# Mutating a minibinder against a Bacillaceae thioredoxin family protein

A phenylalanine sits on a surface helix of the target, a thioredoxin family protein from Bacillaceae. Around it, the site chosen for an 80-residue minibinder mixes nonpolar side chains with amides, lysines and a histidine. All structures and binding outcomes here were computed, and none was measured.

Target sequence: MRLLKFETATCPKCPVVSNFLMQQDVPFETVDAKEDSKTAQSFQIMSVPTTILLDDENKEIARSTGVNPKELMQIIHTYQKGESSHV

Starting binder: GPNNASEAEMEDIMIAMANRMLSVQDAIETGDERAVERSARRNIRKLRRKVRGKGRRARRLLRKFKRYVRNRVRDFRRSQ

Predicted starting complex, target first:
């Protein structure tokens, strides 16, 4: 599984999500939605931050827009379960 | 147990931490240094109470949160 976090350079709340994920030791990839507009369009990103969980075939499993702690914890739990199931 | 928070307790603490991080960020967005300083102190106090007696994992989250707050306040002051 992979996590993507869509952001922009001026996004005030994007660091909140990044720091929250880092404190859970959850790896994530950042995508600048302005600089990589094609990827942002393909995922229909309407605002930042947006966190997307992908499966191993790069299919979207879940997303959370903004800073929503319960949704982010659900994404984190799904990520962690997926990683522990790949023995 | 006082040495290890349960997984449910850790999840509750992590959610509380995220809400405390957001609260500090909201204060930063006001541009008011006194409001930022008050928010920093208040949110550290709230999380400290939440982790009290919950063990080593919970205390580690508090230390990481305090570092986050210090870095955010420093960056705010540099941007003034």

The binder's first helix (contact positions 11 to 29) lay across target F20, reaching from target H77 to target P12 and K13. Its third helix met target N19 and Q23. Every mutation was in the binder, and each mutant was made from the parent, the best design up to then, which it replaced only by ranking higher.

## 1. E11→Q + E29→D

E11 hydrogen-bonded to target H77, while E29 touched target P12 and formed a salt bridge with target K13. The predicted binding verdict was unfavorable. Q11 only grazed target M73, and D29 kept the bridge but left P12. Losing the histidine bond may have been the cost, though the mutations were not separated.

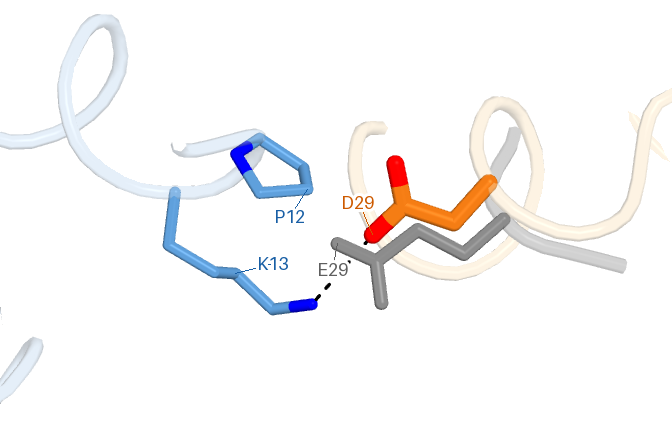
E29→D beside target P12 and K13, with the old side chain gray, the new one orange and target residues blue. These views use one predicted model apiece and draw its polar contacts as dashes; the description keeps to bonds found in a majority of the models.

## 2. E11→L + M21→R

E11 held target H77, and M21 lay against target N19 and F20. Benchmarked against the parent, this mutant ranked far lower for predicted binding. It could not be placed reliably. Leucine's side chain cannot hydrogen-bond, and arginine brought charge to a largely nonpolar contact, so either could have been responsible.

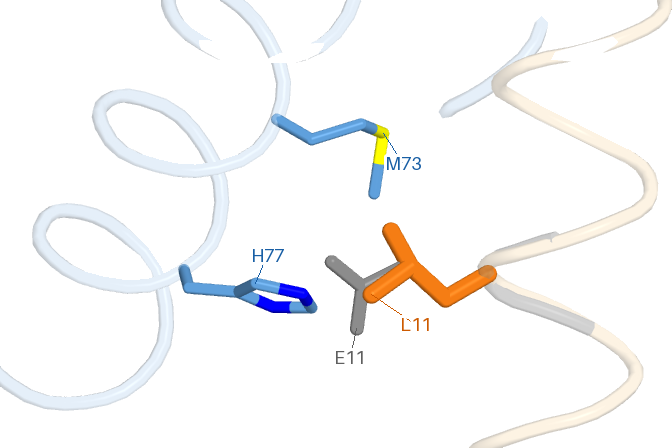
E11→L near target M73 and H77, with the mutant laid onto the parent's pose.

## 3. I15→L + L22→W

I15 rested on target P69 and M73, and L22 on target K13 and V67. The expected effect on affinity was strongly detrimental. No dependable arrangement emerged. Both replacements were hydrophobic, suggesting that shape or size mattered too.

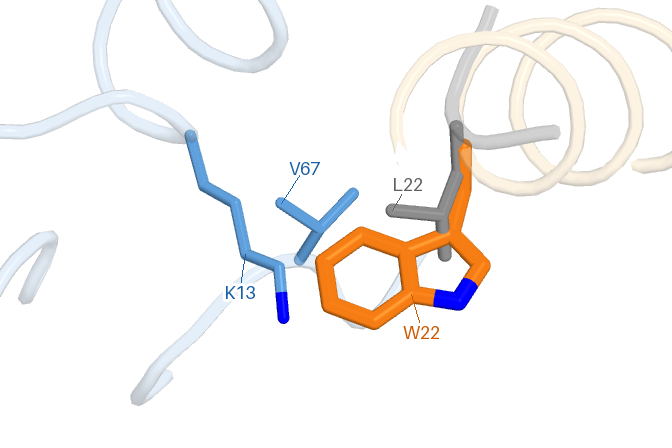
L22→W beside target K13 and V67.

## 4. Q25→W + R72→V

Q25 hydrogen-bonded to the backbone of target P12 and touched target V16, while R72 had no lasting partner. With these mutations, predicted binding fell sharply. The pose became uncertain, perhaps because a bulky ring could not reproduce the glutamine's bond.

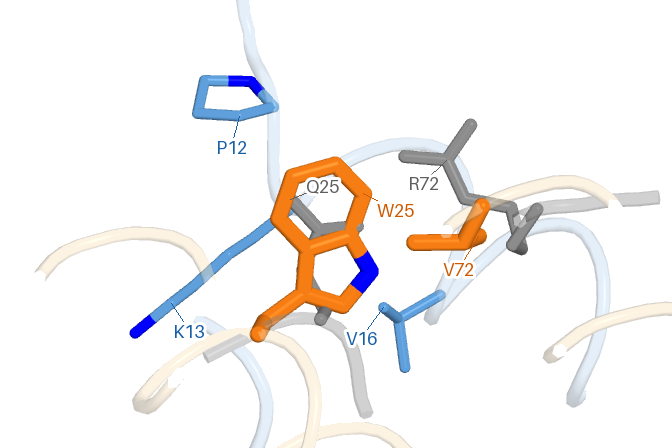
Q25→W + R72→V, with target P12, K13 and V16.

## 5. M14→K + A18→S

M14 contacted target F20, Q24 and M73, and A18 sat against target F20 and P69. The computed verdict on this pair was very unfavorable. No trustworthy complex resulted. Both mutations added polarity around the phenylalanine, but their effects could not be told apart.

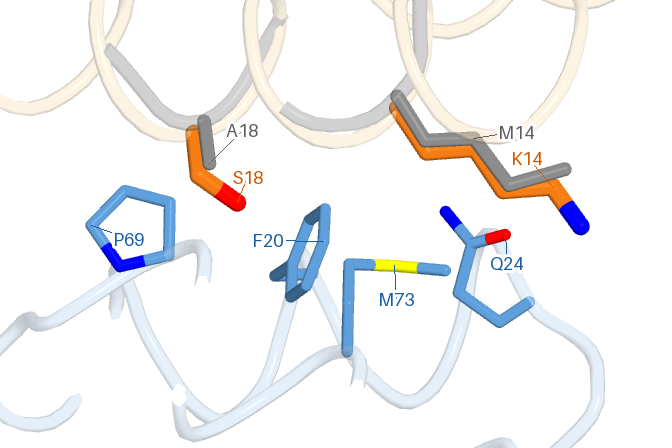
A18→S + M14→K near target F20, Q24, P69 and M73, with the mutant laid onto the parent's pose.

## 6. A18→S + Y68→F

A18 faced target F20 and P69, and Y68 leaned on target N19. Against the parent, the mutant ranked much lower for modelled binding. The binder adopted a different pose, with S18 touching target V16 and hydrogen-bonding to N19, and F68 meeting target Q23. Both serine mutants had fared badly, hinting that a hydroxyl did not suit the alanine's nonpolar niche.

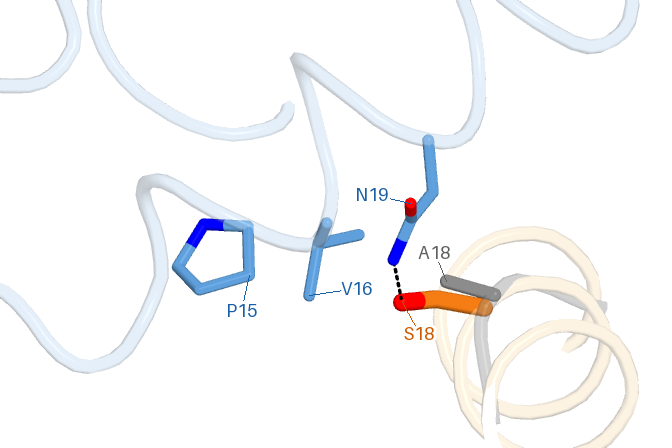
A18→S with target P15, V16 and N19, the parent laid onto the new pose.

## 7. I15→W + R72→N

I15 covered target P69 and M73, whereas R72 made no consistent contact. The predicted effect on affinity was severely detrimental. The binder found no reliable placement. Taken with the leucine mutant, this suggested that isoleucine's particular shape mattered.

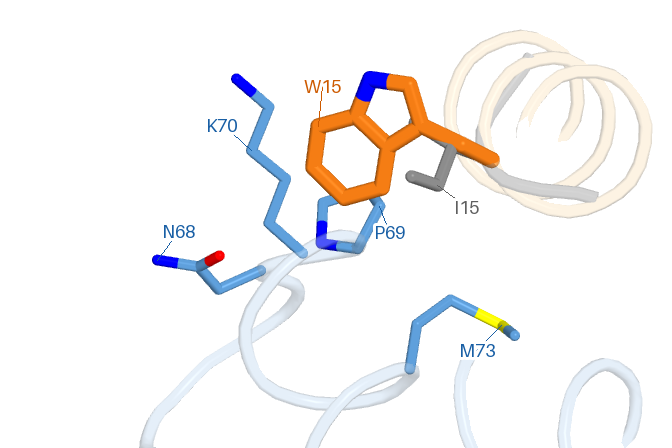
I15→W near target N68, P69, K70 and M73, with the mutant laid onto the parent's pose.

## 8. M17→L + L61→M

M17 lay against target F20 and Q23, and L61 just brushed Q23. With both mutations, predicted binding went up, and this mutant became the parent. L17 kept only F20, M61 skimmed target Q23 and Q24, and binder E11 gained contact with target M73. The less flexible leucine may have seated better on the ring, but neither mutation was tested alone.

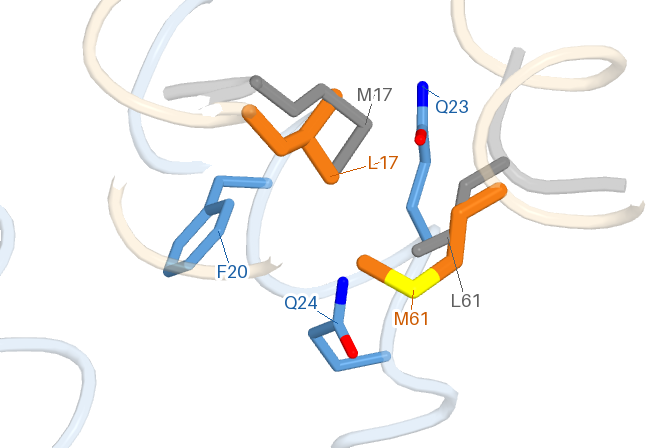
M17→L + L61→M beside target F20, Q23 and Q24.

## 9. M14→K + E29→D

M14 now touched target F20, Q24, M73 and I76, while E29 met target P12 and bridged to target K13. The predicted verdict was favorable, and both mutations were carried into the new parent. K14 retained Q24 and M73, and D29 kept the salt bridge. Binder R72 reached target P15, while binder K64 lost a hydrogen bond to the backbone of target Q23.

These contacts did not readily explain the gain. Each mutation had appeared earlier in a losing pair, a reminder that a pair's result cannot be assigned to either member.

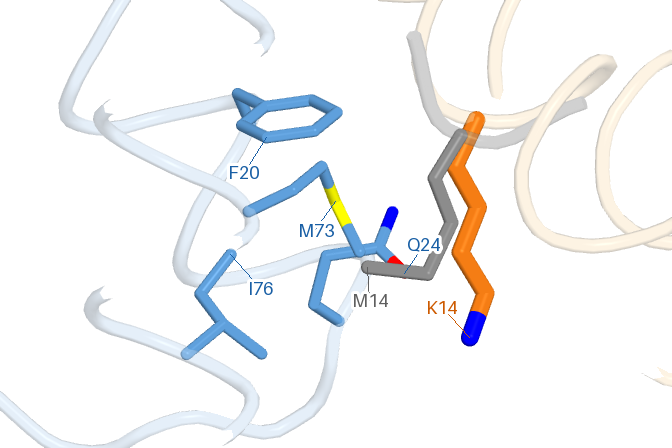
M14→K with target F20, Q24, M73 and I76.

## 10. L17→F + F65→A

L17 rested on target F20, and F65 grazed target Q23. Compared with the parent, the mutant ranked far lower for computed binding. F17 met Q23 instead of F20, and A65 had no steady partner. Despite new contacts elsewhere, binder E11, K14 and M21 lost their packing against target H77, M73 and F20, respectively. The larger side chain at 17, or the space left at 65, may have shifted the first helix.

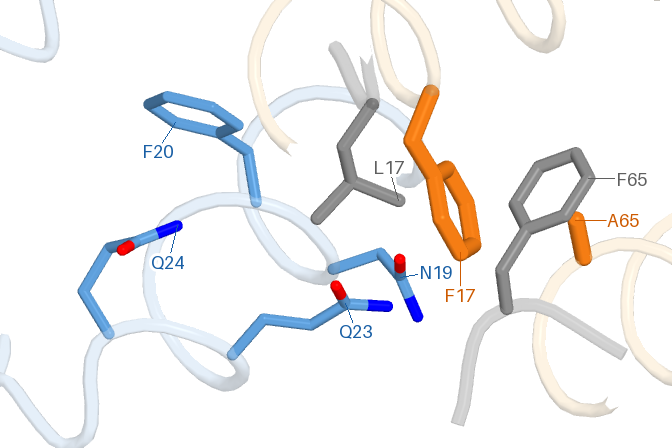
L17→F + F65→A among target N19, F20, Q23 and Q24.

## 11. L17→E + Q25→T

L17 contacted target F20, while Q25 bonded to the target P12 backbone and lay along target P12, K13 and V16. The modelled effect on affinity was strongly detrimental. E17 hydrogen-bonded to target Q23, T25 merely touched P12, and binder E11 and K14 lost packing as binder I15 gained it. The new bond apparently could not repay leaving F20 and giving up the glutamine's reach.

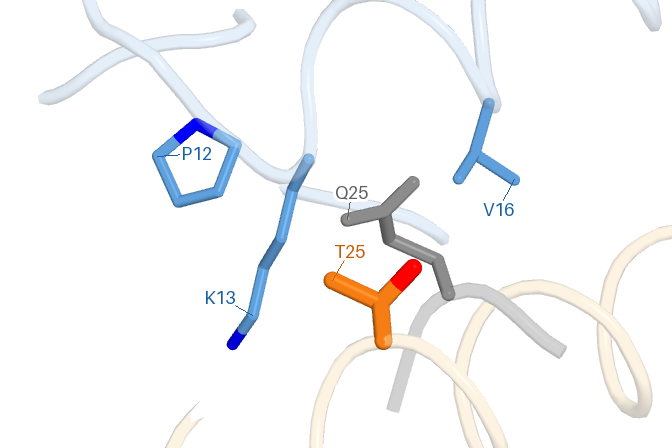
Q25→T beside target P12, K13 and V16.

## 12. E11→K + K64→E

E11 touched target M73 and bonded to target H77, while K64 lay against target Q23 and bonded to it through its own backbone. With both charges reversed, predicted binding went down. K11 only skimmed M73, E64 only skimmed Q23, and binder M21 and R72 lost target Q23 and P15, respectively. Either missing hydrogen bond could have contributed.

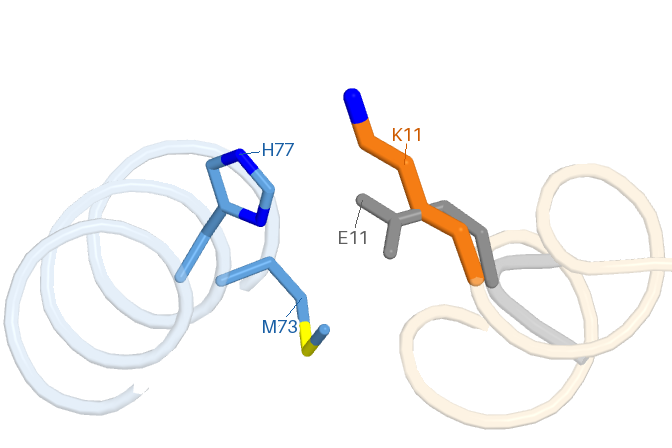
E11→K near target M73 and H77.

## 13. D26→Y + Y68→K

D26 formed a salt bridge with target K13, and Y68 contacted target N19. The computed binding verdict was very unfavorable. No credible pose remained. Removing an acid from beside the lysine and a ring from beside the asparagine were both plausible causes.

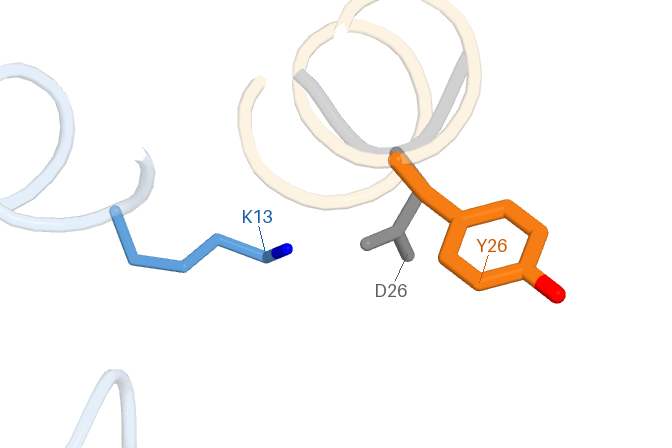
D26→Y near target K13, with the mutant laid onto the parent's pose.

## 14. E11→A + I15→A

E11 engaged target M73 and H77, and I15 sat on target P69. Set against the parent, the mutant ranked much lower for predicted binding. A11 made no lasting contact, A15 scarcely reached P69, and binder R72 left target P15. Alanines were probably too short to hold this end of the site.

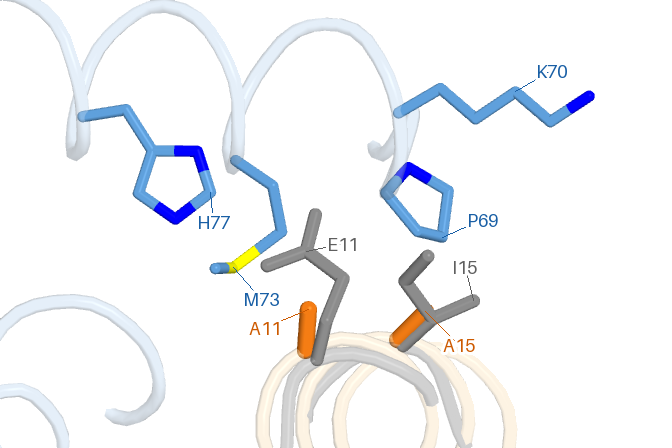
E11→A + I15→A with target P69, K70, M73 and H77.

## 15. K14→L + K64→M

K14 touched target Q24 and M73, and K64 touched and bonded to target Q23. The expected effect on affinity was severely detrimental. L14 traded M73 for target F20, M64 kept contact without the bond, and binder M21 and R72 lost target Q23 and P15. Since methionine had been tolerated at 14, leucine's shorter, branched shape was a likelier problem there than its hydrophobicity, though the loss at 64 could also have mattered.

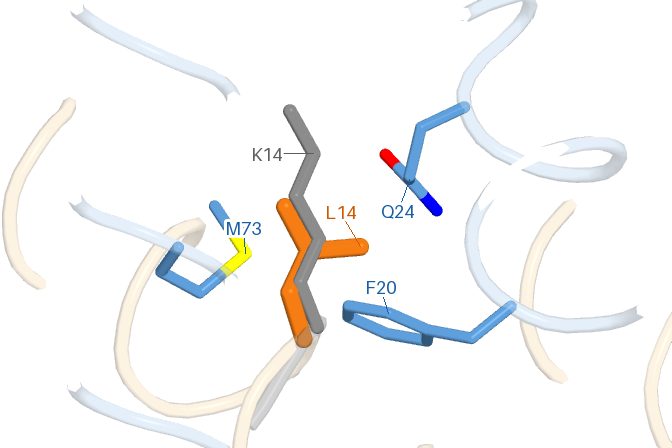
K14→L beside target F20, Q24 and M73.

## 16. Q25→V + Y68→H

Q25 bonded to the target P12 backbone and touched target K13 and V16, while Y68 met target N19. With these mutations, modelled binding went down. V25 touched only P12, and H68 hardly reached N19. Binder E11 and K14 lost packing, although K14 gained a bond to the target Q23 backbone and binder I15 added contacts. Like tryptophan and threonine, valine did not keep the P12 bond, a plausible shared cost.

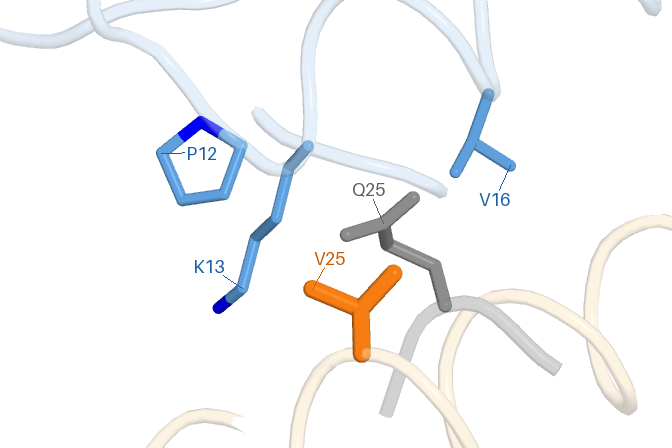
Q25→V with target P12, K13 and V16.

## 17. M21→G + R72→E

M21 spanned target N19, F20 and Q23, and R72 touched target P15. The predicted verdict was very unfavorable. The complex could not be modelled with confidence. Glycine removed a central side chain and tends to destabilize helices, a likely cause, though the charge reversal may have contributed.

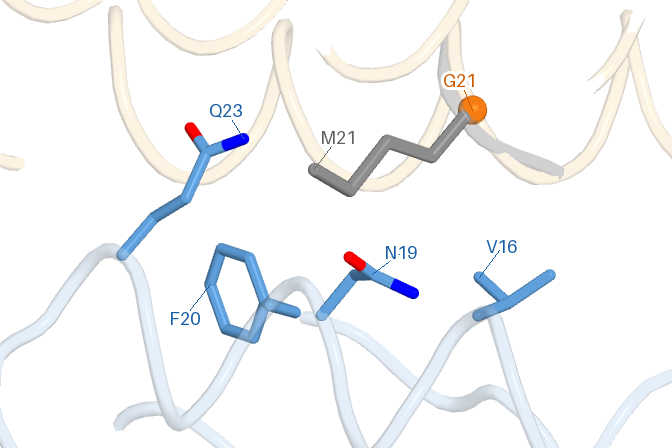
M21→G near target V16, N19, F20 and Q23, with the mutant laid onto the parent's pose.

## 18. E11→K + L17→R

E11 held target M73 and H77, and L17 lay on target F20. Benchmarked against the parent, this mutant ranked far lower for predicted binding. Its placement was unreliable. The earlier K11 mutant had suffered less, suggesting that arginine suited the F20 contact poorly, although the parent's other lysine mutant also differed at 64.

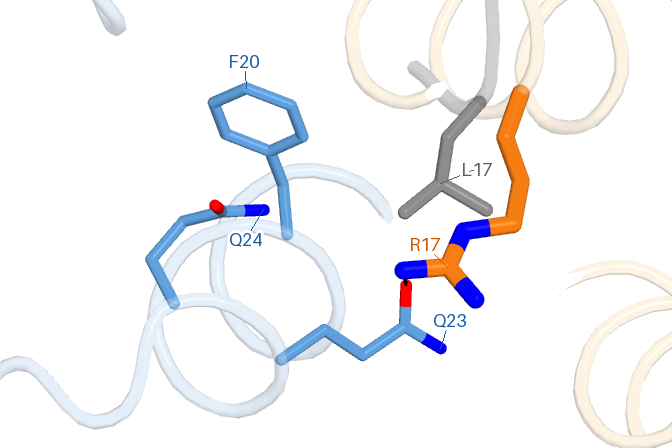
L17→R beside target F20, Q23 and Q24.

## What this target wants

Mutant 9 was the best overall, carrying M14→K + M17→L + E29→D + L61→M. It ranked far above the start for predicted binding, with a confidently modelled interface.

Final binder: GPNNASEAEMEDIKIALANRMLSVQDAIDTGDERAVERSARRNIRKLRRKVRGKGRRARRMLRKFKRYVRNRVRDFRRSQ

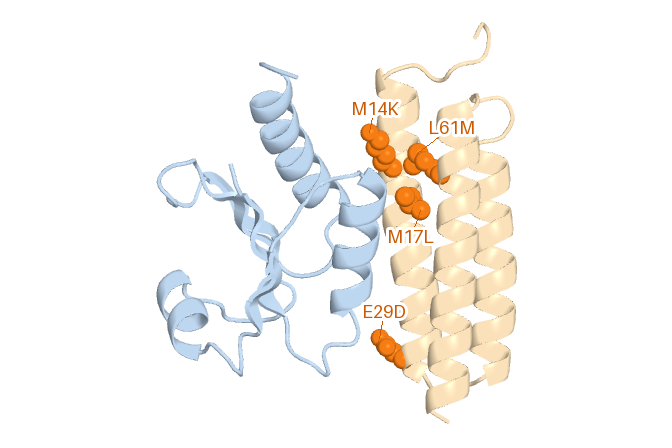
The final complex, with the target pale blue, the binder pale orange and side chains that differ from the start as orange spheres.

Because mutations came in pairs, these preferences are inferences. The predictions favor a closely fitted nonpolar center on the binder: leucine at 17, alanine at 18 and methionine at 21 around target F20, with isoleucine at 15 on target P69 and leucine at 22 by target K13 and V67.

Around that center, they favor glutamate at 11 for target H77, a long unbranched side chain at 14 for target Q24 and M73, glutamine at 25 for the target P12 backbone, and acids at 26 and 29 for target K13. From the third helix, K64, Y68 and R72 met target Q23, N19 and P15, respectively.

The predictions argue against charged or polar residues in the center, larger rings at 15, 17, 22 or 25, and trimming 15 or 21. They also argue against giving up the bonds to target H77 and P12, even when new contacts appear elsewhere.